Mutating a helical minibinder against a bacterial cyclic nucleotide-binding protein

The binder covered a largely helical surface of its target, a bacterial cyclic nucleotide-binding domain-containing protein. Leucine, isoleucine, methionine and aromatic side chains made up much of this surface, with polar and charged residues among them. The binder, 81 residues long, lay against it with two helices.

Target sequence: MCQSRLSMLQNMPIFGGIREDILEFILKTAEMITISAGEYFFHEHDAGNSLFVLEQGRAAVTKLWKNREYVLTELHDGDCFGEMALIDLGPRTASVVALNVCTAIKLSCGTIFGIYKKDIEQFTMIQMNMGREVSRRLRKMDEQSFQARVEANEFPLRPL

Starting binder sequence: MSKEELLEELEKEERRLEKFIKKFEAYQSSLGKLIYRQLKRQGKSEERTRRTMSRYKNSYDFQMSALQEMLEDVREEKRAL

Folding the sequences together gives this model.
């Protein structure tokens, strides 16, 4: 049971190359949360300094614009979110709402700092993994935006 | 979507990317310094320190290059309008 969960975590992009002893530390010190469908992990503008890793379920990243809520992207098993807490500790830039029942690992600043103190090379690996995931998500969103613009044109030609 | 609406959306996307890149660069620079100091504090050898910092820098350079390419793509799309 515990070994099966560790194997599942090691397959998540953010935990790539992370040793089992560090994953065990994370499981021991991080908060495990369950969020019901329609409920929020956090709202846009909330204070917050935790990173989340979606263990199971579907969630949506949303923003409020002109009193309407827009979905920016969907999150699935293994995705991390709330990573801005590691970048500038500012208010949340978007809301994250569960689309079905979700379980997630909430990585507090304390858990992250614990890894930093315990094993700086493993901490560095997590930071590199996170950076790659941020870049991957932005590229995916950019490609999706381009496809929407192409599909909206009657003749999908780029202006010269 | 009208030409004016598309331009407005591209300008928003450009500003969002510019802001994110600036924050990401500042974050990664600060983190690099923190990592270096902690490697020294933990007594890592000169070779291990150099290796870890090199891996970190290479990862950072790759990510920044990808982000700058995304920004240039948006700017090219704007110019094509």
């Amino acid at each position: 049971m515990c070994q099966s969960r560790l194997s599942m975590l090691q397959n998540m992009p953010i935990f790539g190359g992370i040793r089992e002893d560090i994953l065990e530390f994370i499981l021991k010190t991080a908060e495990m949360i369950t969020i019901s469908a329609g409920e929020y992990f956090f709202h846009e503008h909330d204070a917050g300094n935790s990173l989340f890793v979606l263990e199971q379920g579907r969630a949506a990243v949303t923003k409020l614009w002109k009193n309407r809520e827009y979905v920016l992207t969907e999150l699935h098993d293994g995705d991390c979110f709330g990573e801005m807490a590691l970048i500038d500790l500012g208010p949340r830039t978007a809301s994250v709402v569960a689309l079905n029942v979700c379980t997630a690992i909430k990585l507090s600043c304390g858990t992250i700092f614990g890894i930093y103190k315990k094993d700086i090379e493993q901490f560095t690996m997590i930071q590199m993994n996170m950076g790659r995931e941020v870049s991957r998500r932005l590229r995916k969103m950019d490609e999706q935006s381009f496809q929407a613009r192409v599909e909206a044109n009657e003749f999908p030609l780029r202006p010269l | 979507m009208s030409k004016e609406e598309l331009l407005e959306e591209l300008e928003k996307e450009e500003r969002r990317l510019e802001k994110f890149i600036k924050k990401f660069e500042a974050y990664q620079s600060s983190l690099g310094k923190l990592i270096y100091r902690q490697l020294k504090r933990q007594g890592k050898s000169e070779e291990r320190t150099r290796r870890t910092m090199s891996r970190y820098k290479n990862s950072y350079d790759f990510q920044m290059s990808a982000l700058q390419e995304m920004l240039e793509d948006v700017r090219e799309e704007k110019r094509a309008l």

All structures were computed, and every statement about binding came from a prediction of the interface, with nothing measured. Each candidate was made from the reference, the best design up to that point, and compared with it.

The first candidate carried Leu34→Lys, in the binder's first helix, where leucine had packed against target Tyr116. Predicted affinity held level, and the reference stayed. Lysine gave up that packing, while a backbone hydrogen bond to Tyr116 appeared, suggesting that the leucine side chain was dispensable.

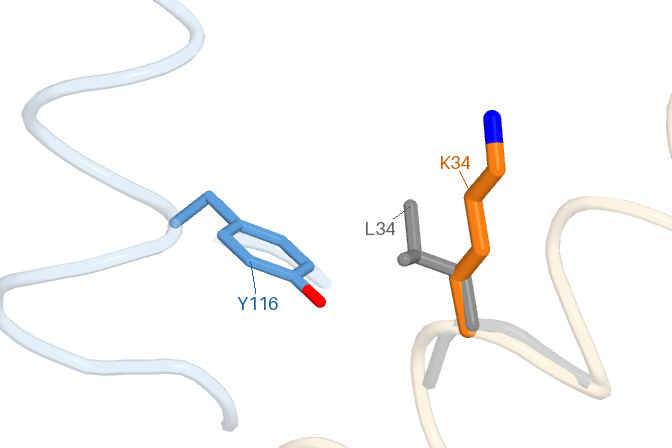
Leu34→Lys beside target Tyr116, with the old side chain in gray, the new one in orange and target residues in blue. Only one of the repeated predictions is pictured each time, with dashes for its possible hydrogen bonds; the text counts only contacts that most of the models share.

Glu9→Ile replaced a first-helix glutamate that had no steady contact with the target. Predicted affinity rose sharply, and this candidate became the reference. Isoleucine only grazed target Arg149, so the contacts did not explain so large a gain. Removing a charge from an acidic stretch of helix may have contributed.

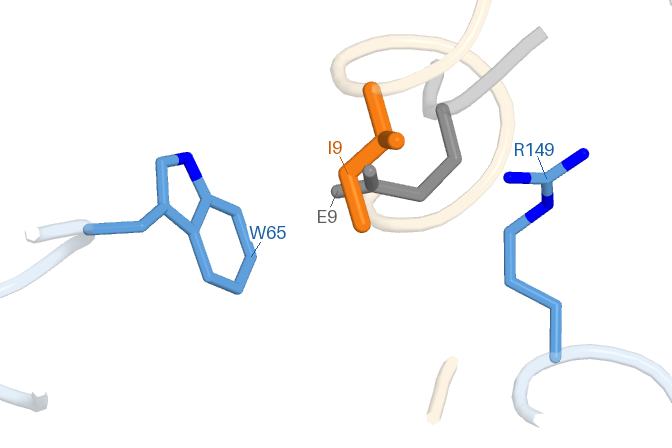
Glu9→Ile with target Trp65 and Arg149.

Tyr27→Phe removed the hydroxyl from a first-helix residue that had packed on target Ile87 and hydrogen-bonded to Gln127. The modelled interaction became much weaker, and the mutation was dropped. The ring still lay against Ile87 and now met Leu86, but the hydrogen bond was gone, as was the distant salt bridge from binder Glu77 to target Arg149. The hydroxyl probably helped to set the helix in position.

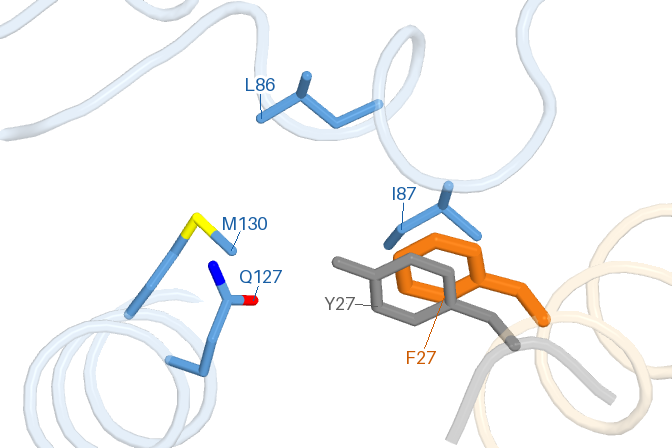
Tyr27→Phe among target Leu86, Ile87, Gln127 and Met130.

Next came Arg16→Phe, at a first-helix site that had only brushed target Leu138. The candidate ranked better and took over as the reference. Phenylalanine packed against Leu138, and a nonpolar ring probably suited that leucine better than a flexible, charged chain had.

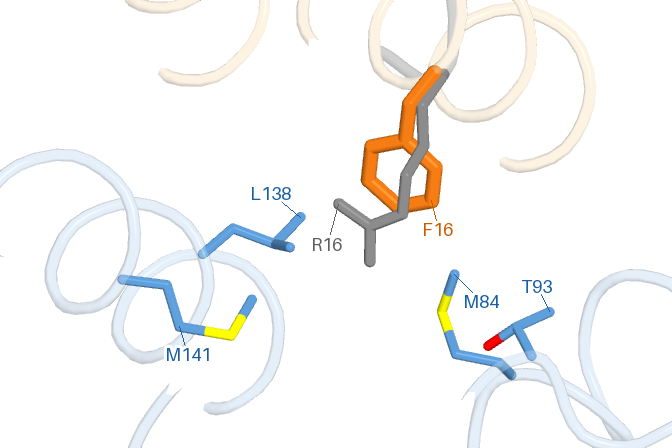
Arg16→Phe with target Met84, Thr93, Leu138 and Met141.

Near the start of the first helix, Leu6→His altered a residue that had rested on target Arg149. The ranking was essentially unchanged, so leucine remained. Histidine found no steady partner, and binder Glu77 lost its salt bridge to Arg149. Neither contact seemed essential in this design.

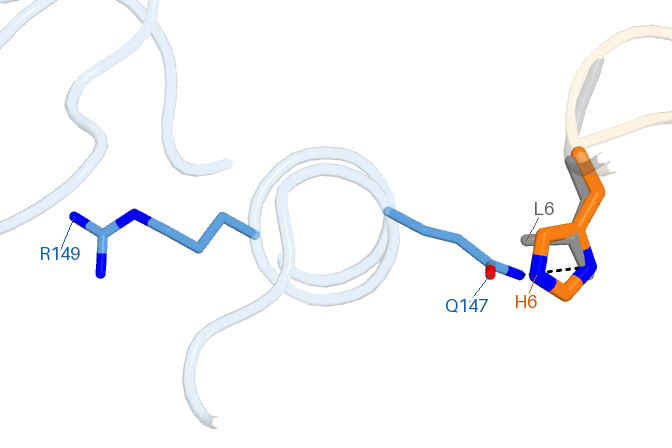
Leu6→His near target Gln147 and Arg149.

One candidate combined Glu8→Trp and Ile35→His in the first helix with Thr52→Asn in the second. Glu8 had lightly touched target Trp65 and Lys66, Ile35 had packed on target Ile120, Phe123 and Thr124, and Thr52 had also met Thr124. Predicted affinity fell steeply, and all three were discarded. The complex could not be modelled with confidence, leaving no reliable new contacts to read. A polar histidine in Ile35's largely nonpolar site was a plausible cause, though it was never tested alone.

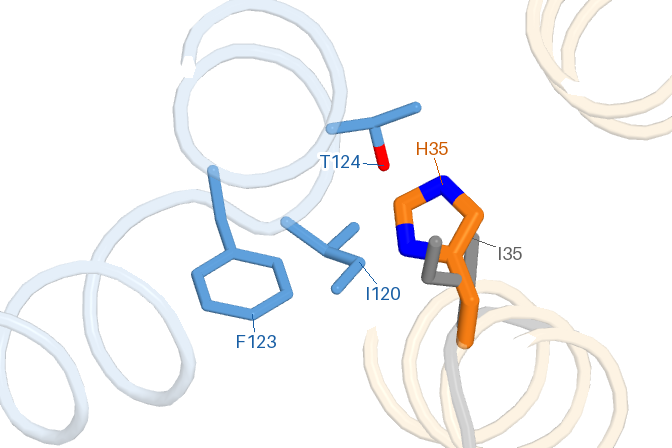
Ile35→His, laid onto the earlier design's pose, with target Ile120, Phe123 and Thr124.

Leu31→Val shortened a first-helix side chain that lay against target Phe123 and Gln127. The modelled interaction grew stronger, and valine was carried forward. It retained both partners, while binder Tyr27 gained packing on target Leu86 and binder Gln63 on target Ser135. The smaller side chain may have let the helices settle more snugly.

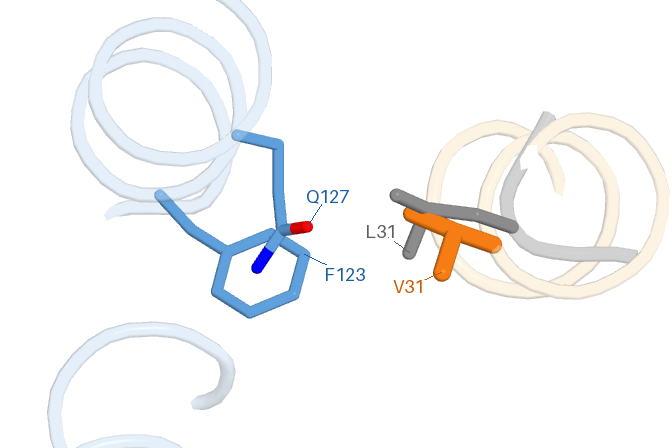
Leu31→Val against target Phe123 and Gln127.

Glu13→Ile and Lys23→Arg in the first helix were tried with Arg55→Met in the second. Glu13 had formed a salt bridge with target Arg149 while sitting near the like charge of Asp142. Lys23 had packed on target Asp88, and Arg55 had skimmed target Met125 and Met128. This candidate ranked worse and was set aside. Arg23 added a salt bridge to Asp88 and Met55 packed on Met128, but Ile13 had no steady contact. Losing Glu13's salt bridge may have outweighed the gains, although the three effects could not be separated.

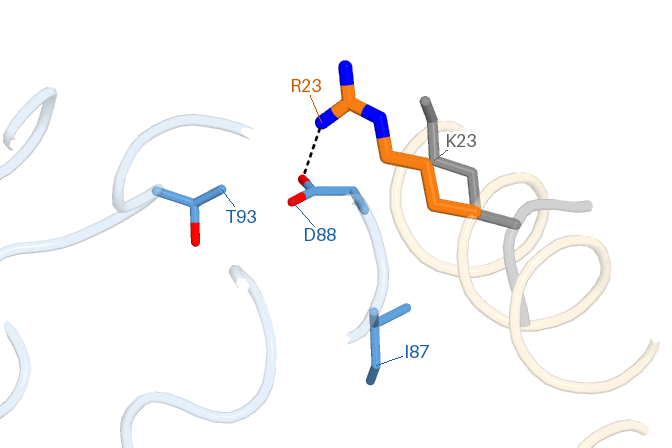
Lys23→Arg with target Ile87, Asp88 and Thr93.

In the second helix, Ala66→Ile enlarged a residue at the fringe of target Ser135 and Arg139. Predicted affinity barely moved, and alanine was retained. Isoleucine touched the same residues just as lightly, although binder Leu67 now packed on Ser135. This polar edge apparently offered little to extra hydrocarbon.

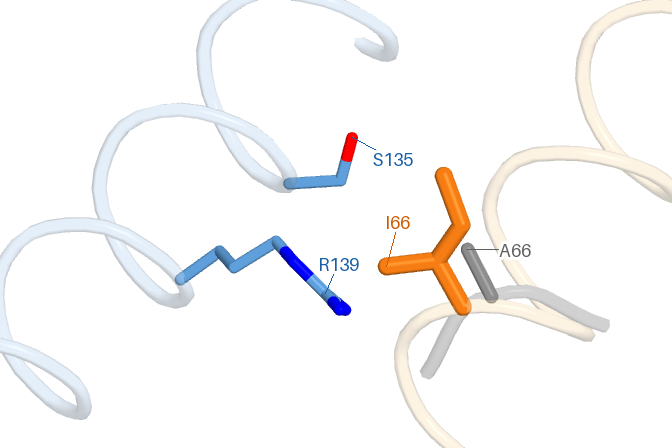
Ala66→Ile near target Ser135 and Arg139.

Leu34→Met returned to the leucine that, in the current reference, both packed on target Tyr116 and made a backbone hydrogen bond with it. The candidate ranked about the same and was not adopted. Methionine preserved both contacts. Together with the lysine result, this suggested a tolerant position, as a backbone bond needs no particular side chain.

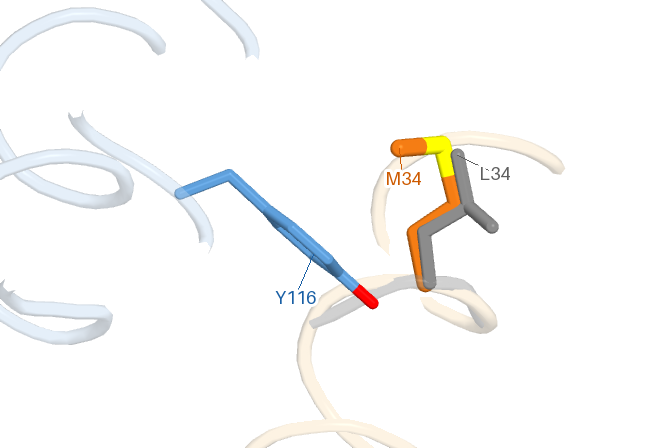
Leu34→Met beside target Tyr116.

Lys23→Pro, Thr52→Val and Arg55→Glu were introduced together. The old residues had packed on target Asp88, packed on Thr124, and lightly touched Met125 and Met128, respectively. The modelled interaction weakened, so the reference stood. Pro23 still met Asp88, Val52 reached target Glu121 as well as Thr124, and Glu55 just brushed Met128. Binder Phe24 lost its packing on target Gly131. Proline lacks the amide hydrogen that a helix needs and may have distorted the neighbouring turn, but the other mutations could have shared the blame.

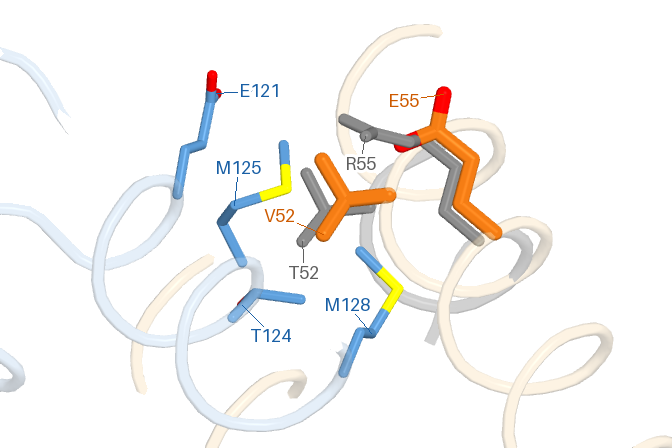
Thr52→Val and Arg55→Glu with target Glu121, Thr124, Met125 and Met128.

Another candidate brought in three aromatic rings through Leu6→Trp, Gln38→Tyr and Met70→Tyr. Leu6 by then had no steady contact. Gln38, in the first helix, had packed on target Tyr116 and Ile120, and Met70, in the second, on target Leu138, Arg139 and Asp142. Predicted affinity fell, and none was kept. Trp6 reached target Gln147 and Tyr38 held its partners, but Tyr70 no longer met Arg139. Binder Glu13 lost its salt bridge, and binder Leu34 and Gln42 their hydrogen bonds with target Tyr116 and Lys117. The combined bulk may have nudged the binder out of place.

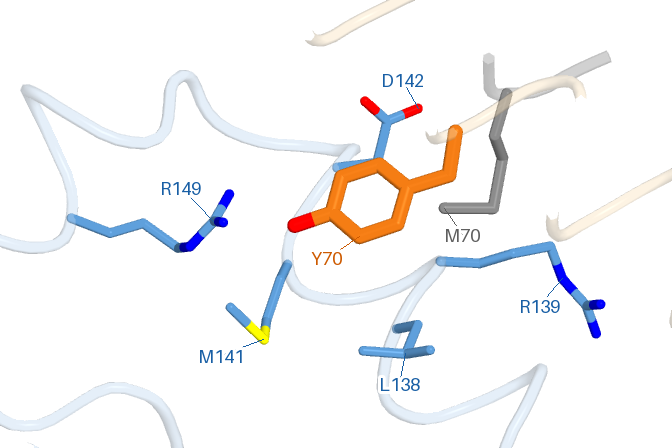
Met70→Tyr with target Leu138, Arg139, Met141, Asp142 and Arg149.

Lys12→Arg exchanged one positive side chain for another where the first helix grazed target Trp65. The modelled interaction was no stronger or weaker to speak of, and lysine stayed. Arginine made the same faint contact, consistent with a peripheral site.

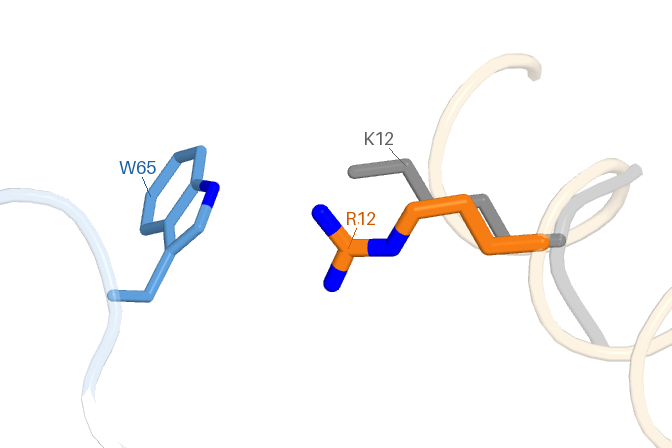
Lys12→Arg near target Trp65.

Glu5→Asp, Lys23→Ala and Gln28→Tyr all lay in the first helix. Neither Glu5 nor Gln28 had a steady partner, while Lys23 had packed on target Asp88. The candidate ranked better and became the reference with all three mutations. Asp5 remained free of steady contacts, and Ala23 still touched Asp88. Tyr28 packed on target Gln127 and hydrogen-bonded to the backbone at Gln127 and Gly131, while binder Phe24 gained packing on target Val134 and binder Tyr27 on Gln127. The new tyrosine offered the likeliest explanation, but no candidate isolated it.

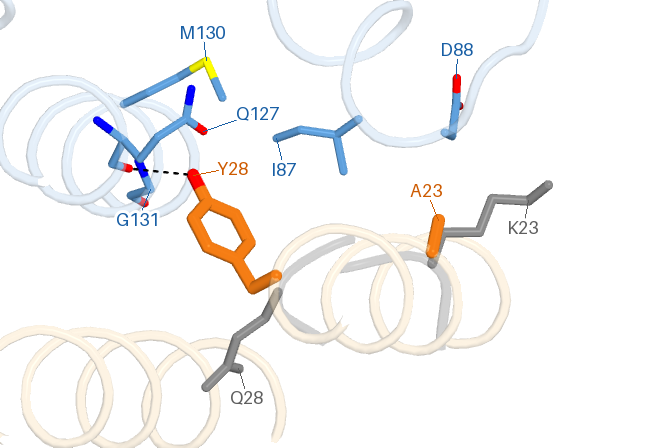
Gln28→Tyr and Lys23→Ala with target Ile87, Asp88, Gln127, Met130 and Gly131.

Val31→Phe put a ring where valine had packed on target Phe123 and Gln127. Predicted affinity dropped, and valine kept its place. Phenylalanine held only Phe123, and binder Tyr28 lost both its packing and its hydrogen bond at Gln127. Given that valine had also outranked leucine, the site probably had little room to spare.

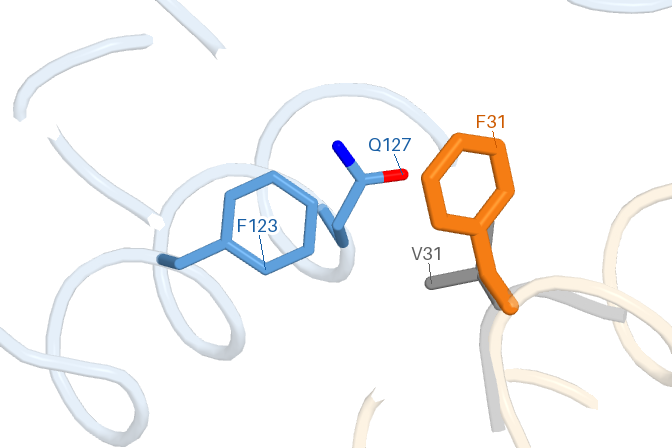
Val31→Phe against target Phe123 and Gln127.

Phe20→Tyr added a hydroxyl to a first-helix ring seated among target Met84, Ile87, Val134 and Leu138. The candidate ranked far worse and was rejected. Tyrosine kept those partners, but binder Phe24 lost its packing on target Gly131 and Val134, and binder Tyr27 its packing on Gln127. Burying a polar group in this hydrophobic pocket was probably costly and may have displaced the neighbouring rings.

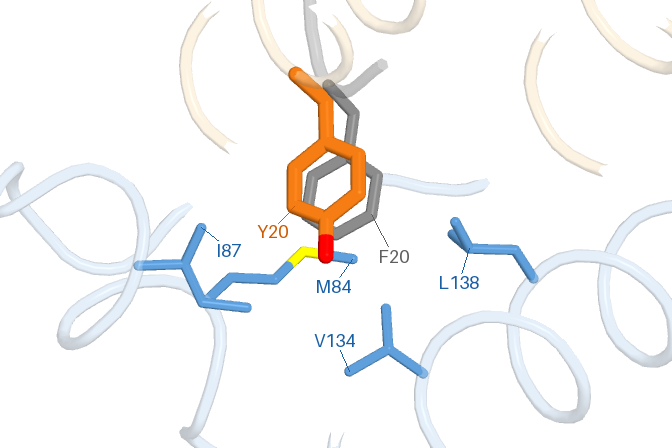
Phe20→Tyr among target Met84, Ile87, Val134 and Leu138.

The best design overall carried Glu5→Asp, Glu9→Ile, Arg16→Phe, Lys23→Ala, Gln28→Tyr and Leu31→Val. It ranked far better than the start, and its interface was predicted with confidence.

Final binder sequence: MSKEDLLEILEKEERFLEKFIKAFEAYYSSVGKLIYRQLKRQGKSEERTRRTMSRYKNSYDFQMSALQEMLEDVREEKRAL

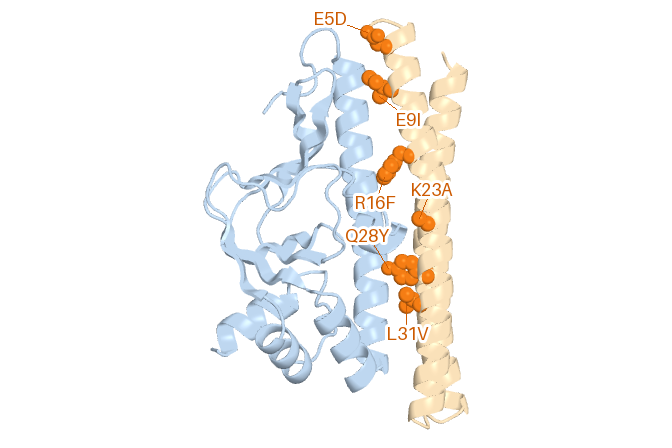
The final complex, with the target in pale blue, the binder in pale orange and the side chains that differ from the start as orange spheres.

Against this target, the predictions favored a closely fitted row of side chains along the binder's first helix. Phenylalanine at binder positions 16 and 20 covered the hydrophobic patch around target Leu138, Tyr27 supplied a hydroxyl to target Gln127, and a small valine at 31 fitted against target Phe123. Isoleucine was strongly preferred to glutamate at 9, for unclear reasons. Evidence from combined mutations also supported Tyr28 against the target backbone, a nonpolar Ile35 beside target Ile120, and Glu13 paired with target Arg149. The second helix added packing from target Thr124 to Phe146, while binder positions 6, 12, 34 and 66 tolerated the single changes tried. The predictions argued against adding a hydroxyl at 20, removing the one at 27 or placing a bulky ring at 31, and, less certainly, against a mid-helix proline at 23 or several large rings added at once at 6, 38 and 70.